# Fitting a Minibinder to a DUF3024 Domain

The binder covers a surface of a bacterial DUF3024 domain-containing protein where strands bearing charged and hydrophobic side chains meet a C-terminal loop rich in glycines and aromatic residues.

Target sequence: MIDNKDIISMAEVQIRSFVESKRPQDIEVRKKLDFGYSWDGQTALLFEIRPQWNNPAHILHIEFAKIKYIKSSKQWKLYWRRASGKWEAYEPIPSSDNLQELITEISHDGYGCFFG

Starting binder, 93 residues: SLRDELFEVIKRRNPGISEVDFERIYRRIRNLAAFIAREFGVEEDEILKEMLEELKERIREELGDEELDNSEIRAYVRDFDQDFYRRFKRENQ

The two are predicted to dock like this:
């Protein structure tokens, strides 16, 4: 029987691995666009890292995906971010008991919700 | 072309946009058009035309003279894409 502690302890490794796979290898490209994440033990926020266009000394973190674990149902919920800043459920697969399934959806981005 | 027309409309609101940045936006629109075409059995080129014409009109009507940076333009187009898809899905079920 897999409990919440086991699921959560594995989650950051999966999220970090995905984000590292998106980071450009070339340091000069990273100065223009890079990727990061935050993880608080339940919720991951994935973000782009880029300089502000008209003030390049100011570095922006532009959140594009939220992945939240719900302990009562043992489900992960996936959200994308509207222009308003509002988080909206990812309609094609709003939840899954398999975090890797949601990461694959983000990576594929078939609905154009996350990258672009 | 409709692609070039969209680029000009966006460039008016974001003069600093590069062709590479625009290609990212355009590719996302094309990918969604391809997905809709597959899901509903319709012609991809016809969906793409409809999306590009409607997006161009909405930018002109809603953004006026407002200048937007790259991330704001991308988010606006992303909202449009999702609104288009949801409406299309509702009307074609």

Binder helix 2 lies against the target's terminal loop, Asp109 to Gly116. Helix 4 meets that loop too, and reaches target Glu48, Ile62, Trp80 and Arg82. Every structure and binding outcome described here is a computational prediction, not a measurement.

## 1. Asn70Tyr, Asp81Leu and Arg86Lys

This variant outperforms the start in silico and becomes the running best. Binder Tyr70 rests against target Arg50, which asparagine only grazes, and Leu81 brushes target Gly112. Lys86 keeps the salt bridge to target Glu88 but loses that to Glu91. No single mutation can be credited.

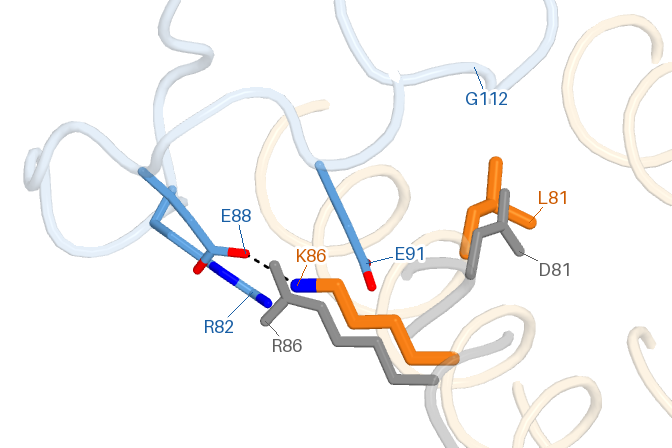
Arg86Lys and Asp81Leu near target Arg82, Glu88, Glu91 and Gly112, with old side chains gray, new ones orange and target residues blue. Each close-up shows one of several predicted models, with close polar atoms joined by dashes; the description keeps to bonds found in a majority of the models.

## 2. Arg28Gln

Arg28Gln is far superior by the score and is kept. Glutamine replaces the salt bridge to target Asp109 with a hydrogen bond and adds another to the Phe115 backbone, while binder Arg24 gains a salt bridge to target Glu48. A side chain smaller than arginine may fit this loop better.

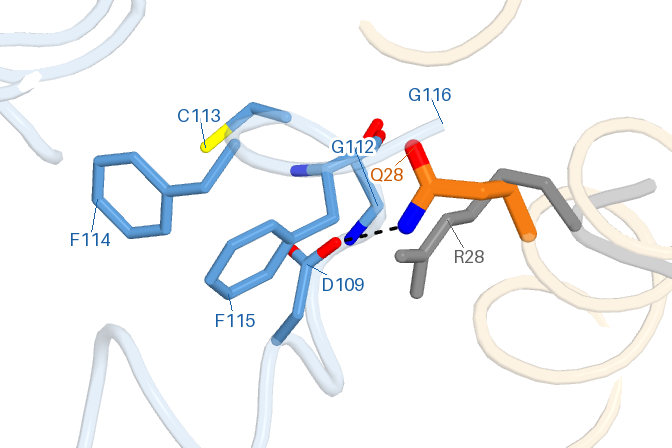
Arg28Gln beside target Asp109 and Gly112 through Gly116.

## 3. Asn31His, Leu32Ala and Arg78Lys

The combination is predicted to be harmful and is dropped. Binder His31 loses asparagine's hydrogen bond to the target Asp109 backbone, while Ala32 and Lys78 still touch target Tyr111 and Cys113, respectively. New bonds, including one from Lys78 to the target Phe114 backbone, apparently do not compensate.

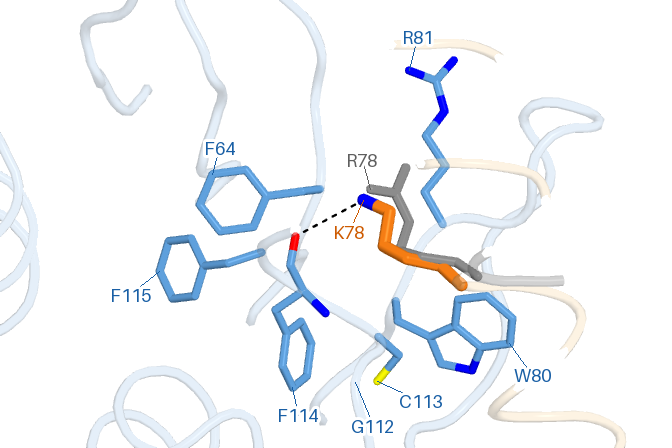
Arg78Lys near target Trp80, Cys113 and Phe114.

## 4. Ala75Gly

Ala75Gly is predicted to be harmless, but brings no gain and is not kept. Removing the methyl group nearly ends the contact with target Ala83, suggesting that this contact contributes little.

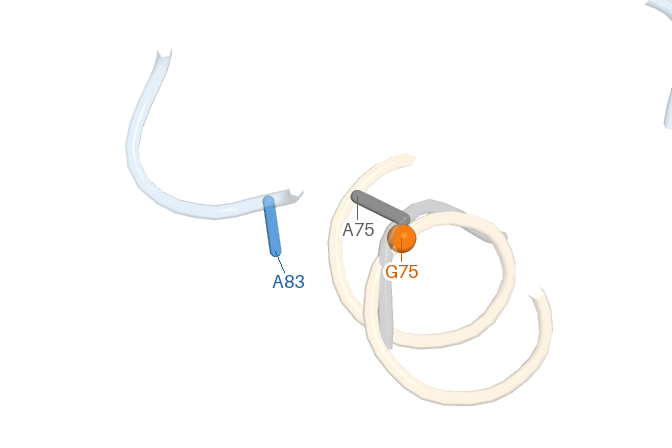
Ala75Gly beside target Ala83.

## 5. Gln28Lys and Ser71Leu

By the model, this variant is more likely to bind, and it becomes the running best. Binder Lys28 trades glutamine's hydrogen bonds for a salt bridge to target Asp109. Leu71 touches target Ile62, as serine does, and also reaches Arg50. Either the charge pair or the added nonpolar surface could explain the gain.

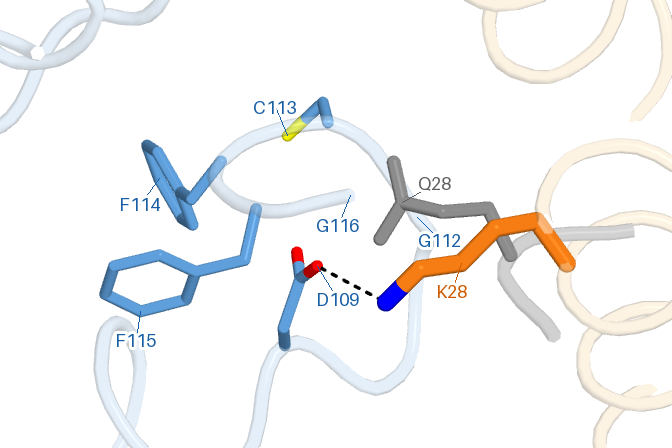
Gln28Lys beside target Asp109 and Gly112 through Gly116.

## 6. Ala75Thr, Leu81His and Asp83Gln

These mutations underperform severely in silico and are discarded. In the running best, Ala75 touches target Ala83, Leu81 skims the target's terminal loop, and Asp83 pairs with target Arg82. The variant cannot be placed reliably, so its contacts are unknown and no one mutation can be blamed.

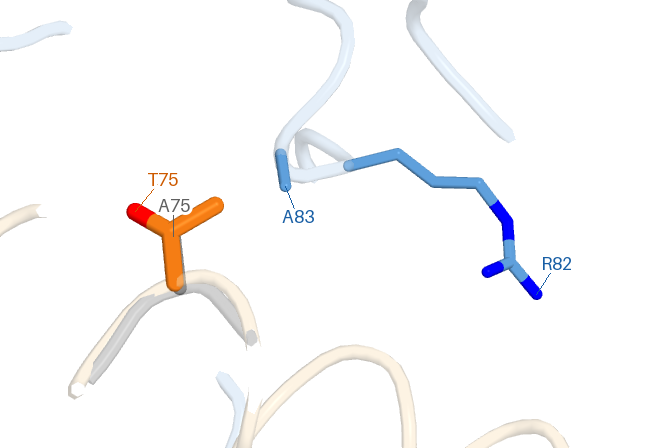
Ala75Thr laid onto the earlier design's pose, near target Arg82 and Ala83.

## 7. Arg74Trp and Asp83Glu

The pair is far inferior by the score and is rejected. Binder Glu83 preserves the salt bridge to target Arg82. Trp74 leans on target Phe115 but forfeits arginine's salt bridge to Glu48 and hydrogen bond to the Gly116 backbone. Those losses are the likelier cause, though neither mutation is tested alone.

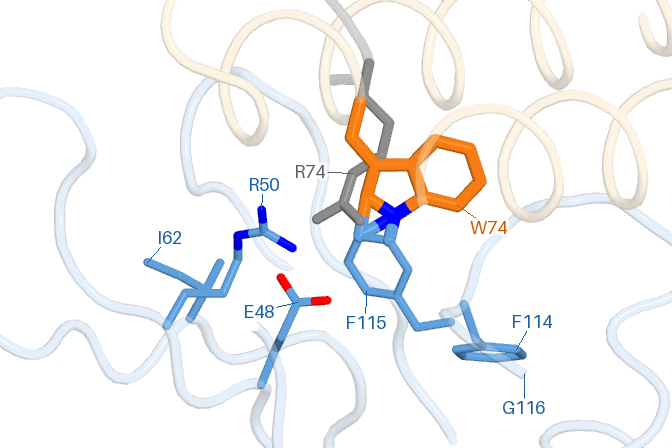
Arg74Trp near target Glu48, Arg50, Phe115 and Gly116.

## 8. Ile29Val

Ile29Val leaves the prediction about the same, and isoleucine stays. Neither side chain makes lasting contact with the target, which probably explains the tolerance.

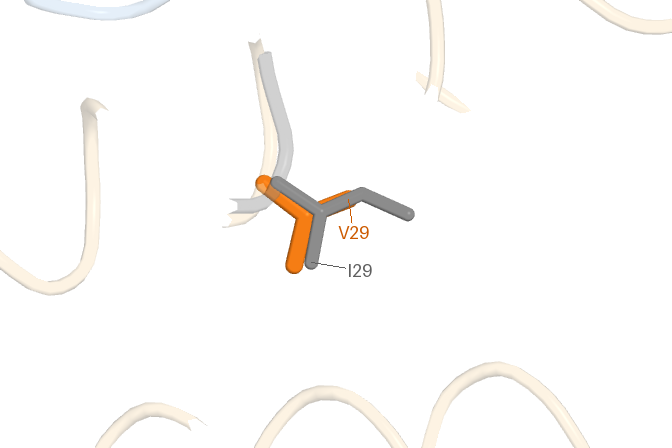
Ile29Val, with no target residue close enough to draw.

## 9. Lys86His

The model rates Lys86His less likely to bind, so lysine remains. Histidine still touches target Glu91 but, being mostly uncharged, loses the salt bridge to Glu88. Binder Arg78 also loses its hydrogen bond to the target Phe115 backbone, so the cost may be indirect.

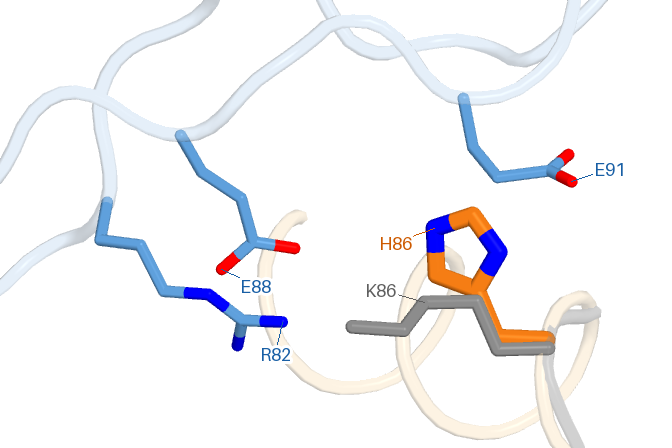
Lys86His near target Arg82, Glu88 and Glu91.

## 10. Arg78Tyr

Arg78Tyr is predicted to be very harmful and is dropped. Arginine lies against target Cys113 and hydrogen-bonds to the backbone of Phe114 and Phe115, whereas tyrosine only skims the loop. A rigid ring probably cannot replace a flexible side chain that donates several hydrogen bonds.

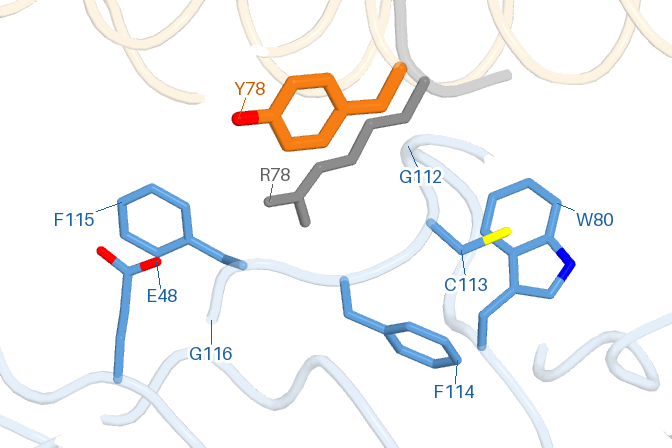
Arg78Tyr near target Trp80 and Gly112 through Gly116.

## 11. Phe35Val

Phe35Val outperforms the running best in silico and replaces it. Valine keeps the contact with target Tyr111 and adds Gly110, while binder Glu39 gains a hydrogen bond to that tyrosine. The smaller side chain may let helix 2 settle more snugly against the loop.

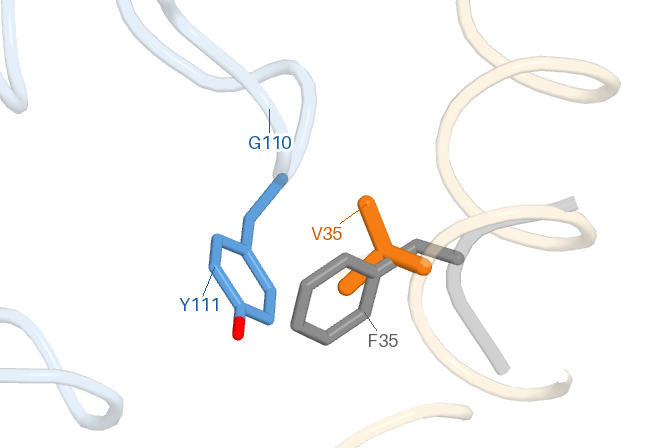
Phe35Val beside target Gly110 and Tyr111.

## 12. Tyr70Glu

By the score, Tyr70Glu is inferior, and tyrosine stays. The ring's contact with target Gly116 disappears, and glutamate hardly reaches target Arg50 despite their opposite charges. Binder Arg78 also loses its hold on target Phe114, suggesting a wider disturbance.

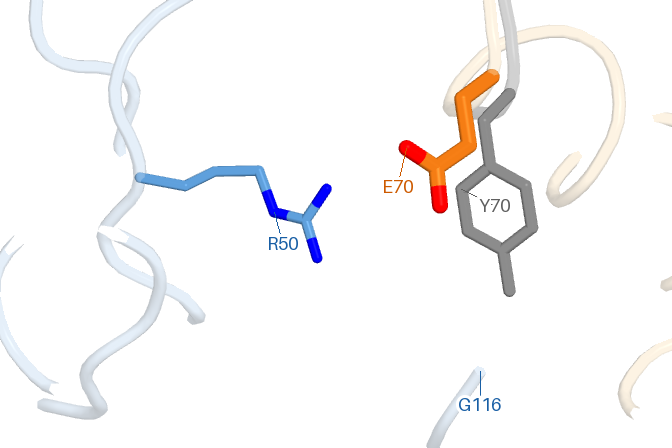
Tyr70Glu near target Arg50 and Gly116.

## 13. Tyr85Lys

This mutation underperforms in silico and is not kept. Tyrosine spans target Glu91, Pro92 and Tyr111. Lysine retains the Tyr111 contact and forms a salt bridge to Glu91, but leaves Pro92. Broad aromatic contact seems worth more here than another charge pair.

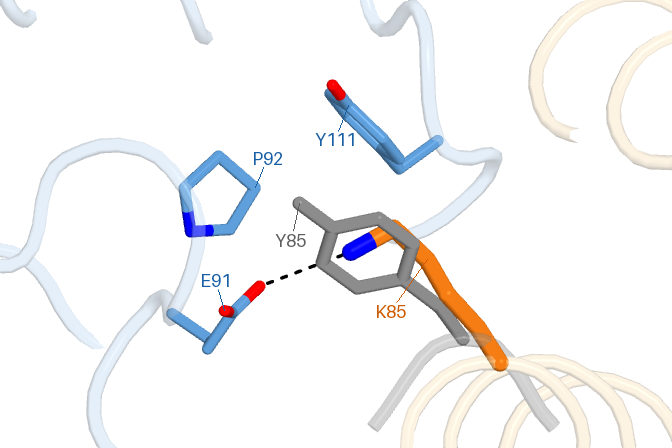
Tyr85Lys near target Glu91, Pro92 and Tyr111.

## 14. Lys28Met, Arg78Pro and Gln82Ile

The variant is much less likely to bind, by the model, and is discarded. Binder Met28 loses the salt bridge to target Asp109, Pro78 the backbone hydrogen bonds to target Phe114 and Phe115, and Ile82 the one to target Tyr111. Added nonpolar contacts apparently cannot compensate, and proline may distort helix 4, but the effects cannot be separated.

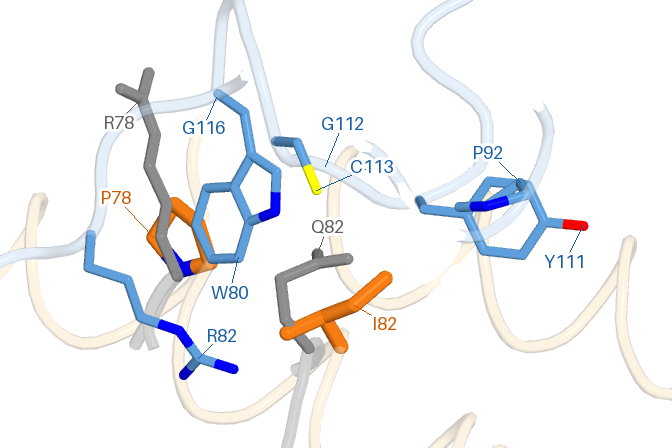
Arg78Pro and Gln82Ile near target Trp80, Pro92, Tyr111 and Cys113.

## 15. Tyr70Pro

Tyr70Pro is predicted to be harmful, so the running best stands. Proline contacts target Trp53 in place of Gly116. As with glutamate here, binder Arg78 lets go of target Phe114, hinting that tyrosine helps align helix 4 with the loop.

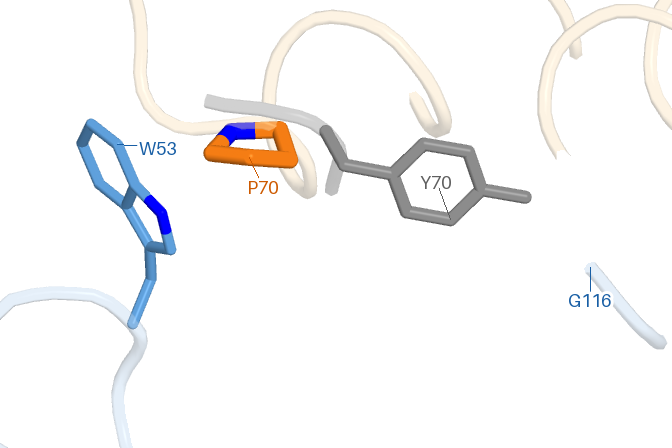
Tyr70Pro near target Trp53 and Gly116.

## 16. Lys86Leu

Lys86Leu roughly ties with the running best in silico and is not adopted. Like histidine, leucine touches target Glu91 and loses the salt bridge to Glu88. That bridge therefore seems dispensable, and its loss alone cannot explain the histidine result.

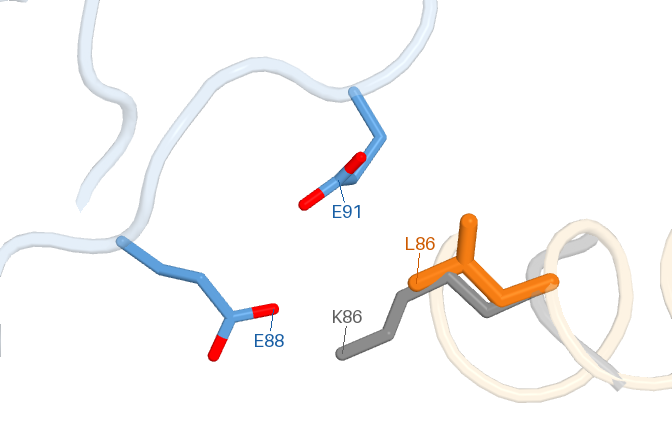
Lys86Leu beside target Glu88 and Glu91.

## 17. Ala75Arg and Asp79Asn

Together these mutations are far inferior by the score, and neither is kept. Both original residues touch target Ala83, and binder Asp79 also pairs with target Arg82. The model finds no dependable placement for the variant. Added bulk and a more positive charge near that arginine are plausible causes.

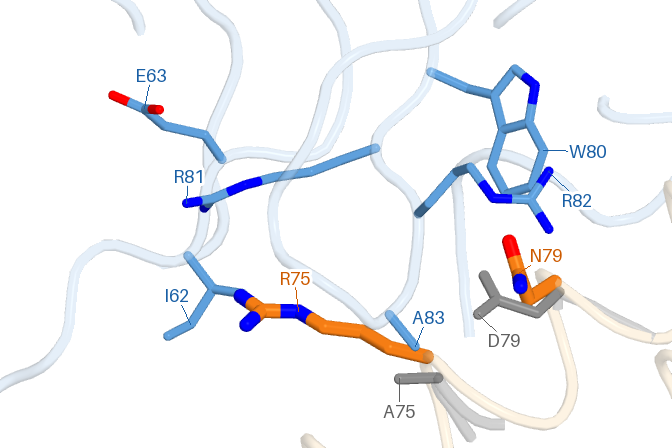
Asp79Asn and Ala75Arg with target Ile62, Trp80, Arg82 and Ala83.

## 18. Phe80Tyr

The prediction for Phe80Tyr is neutral, and phenylalanine stays. Neither ring consistently meets the target, so the added hydroxyl presumably has little to offer the interface.

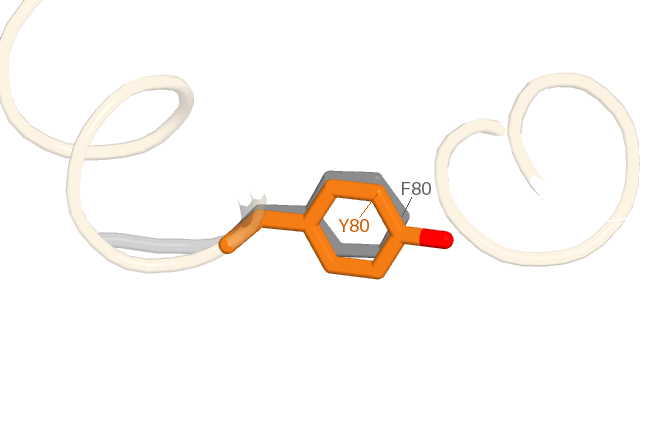
Phe80Tyr, with no target residue near enough to show.

## 19. Asp79Ser

Asp79Ser underperforms in silico and is rejected. Serine keeps the hydrogen bond to the target Ala83 backbone, but loses the salt bridge to target Arg82 and close packing with both residues. Aspartate's charge and reach thus appear to matter.

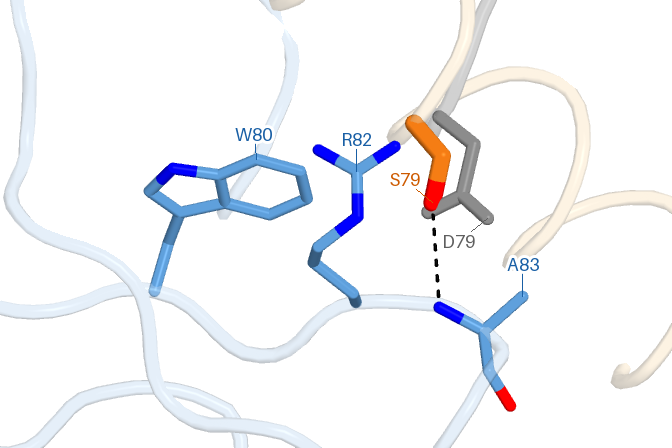
Asp79Ser near target Trp80, Arg82 and Ala83.

## What the target wants from a binder

The overall best is variant 11: SLRDELFEVIKRRNPGISEVDFERIYRKIRNLAAVIAREFGVEEDEILKEMLEELKERIREELGDEELDYLEIRAYVRDFLQDFYKRFKRENQ

It carries Arg28Lys, Phe35Val, Asn70Tyr, Ser71Leu, Asp81Leu and Arg86Lys. It far outperforms the start in silico, and its interface is predicted with confidence.

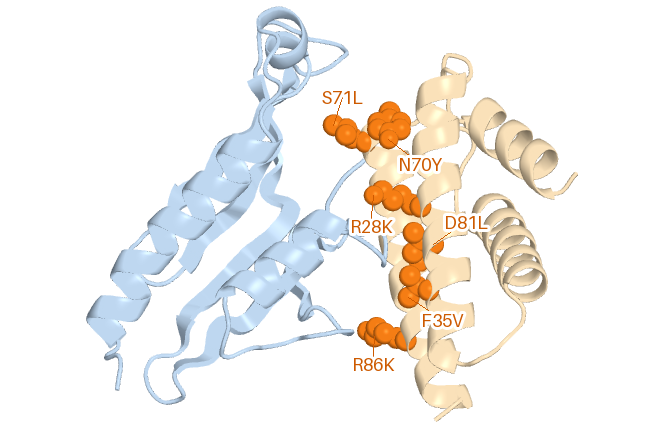
The final complex, with the target pale blue, the binder pale orange and side chains that differ from the start as orange spheres.

The predictions favor a helix 4 that supplies well-placed polar partners. Binder Arg74 and Arg78 hydrogen-bond to the backbone of the target's terminal loop, as does Gln82, and Arg74 also pairs with target Glu48. Acidic residues at binder positions 79 and 83 face target Arg82. Single mutations support the roles of Arg78 and Asp79, while the others are inferred from contacts and combined mutations.

Around this core, the model prefers tyrosines at binder positions 70 and 85 and a compact hydrophobic residue at 35. At 28 it favors glutamine over arginine, and lysine more still when paired with leucine at 71. Positions 29 and 80 tolerate conservative changes, and 86 accepts leucine but fares worse with histidine.

The predictions argue against aromatic replacements for the two anchoring arginines, removing negative charge opposite target Arg82, and trading the tyrosines for charged residues. Enlarging binder Ala75 also looks risky, although both variants that do so carry other mutations.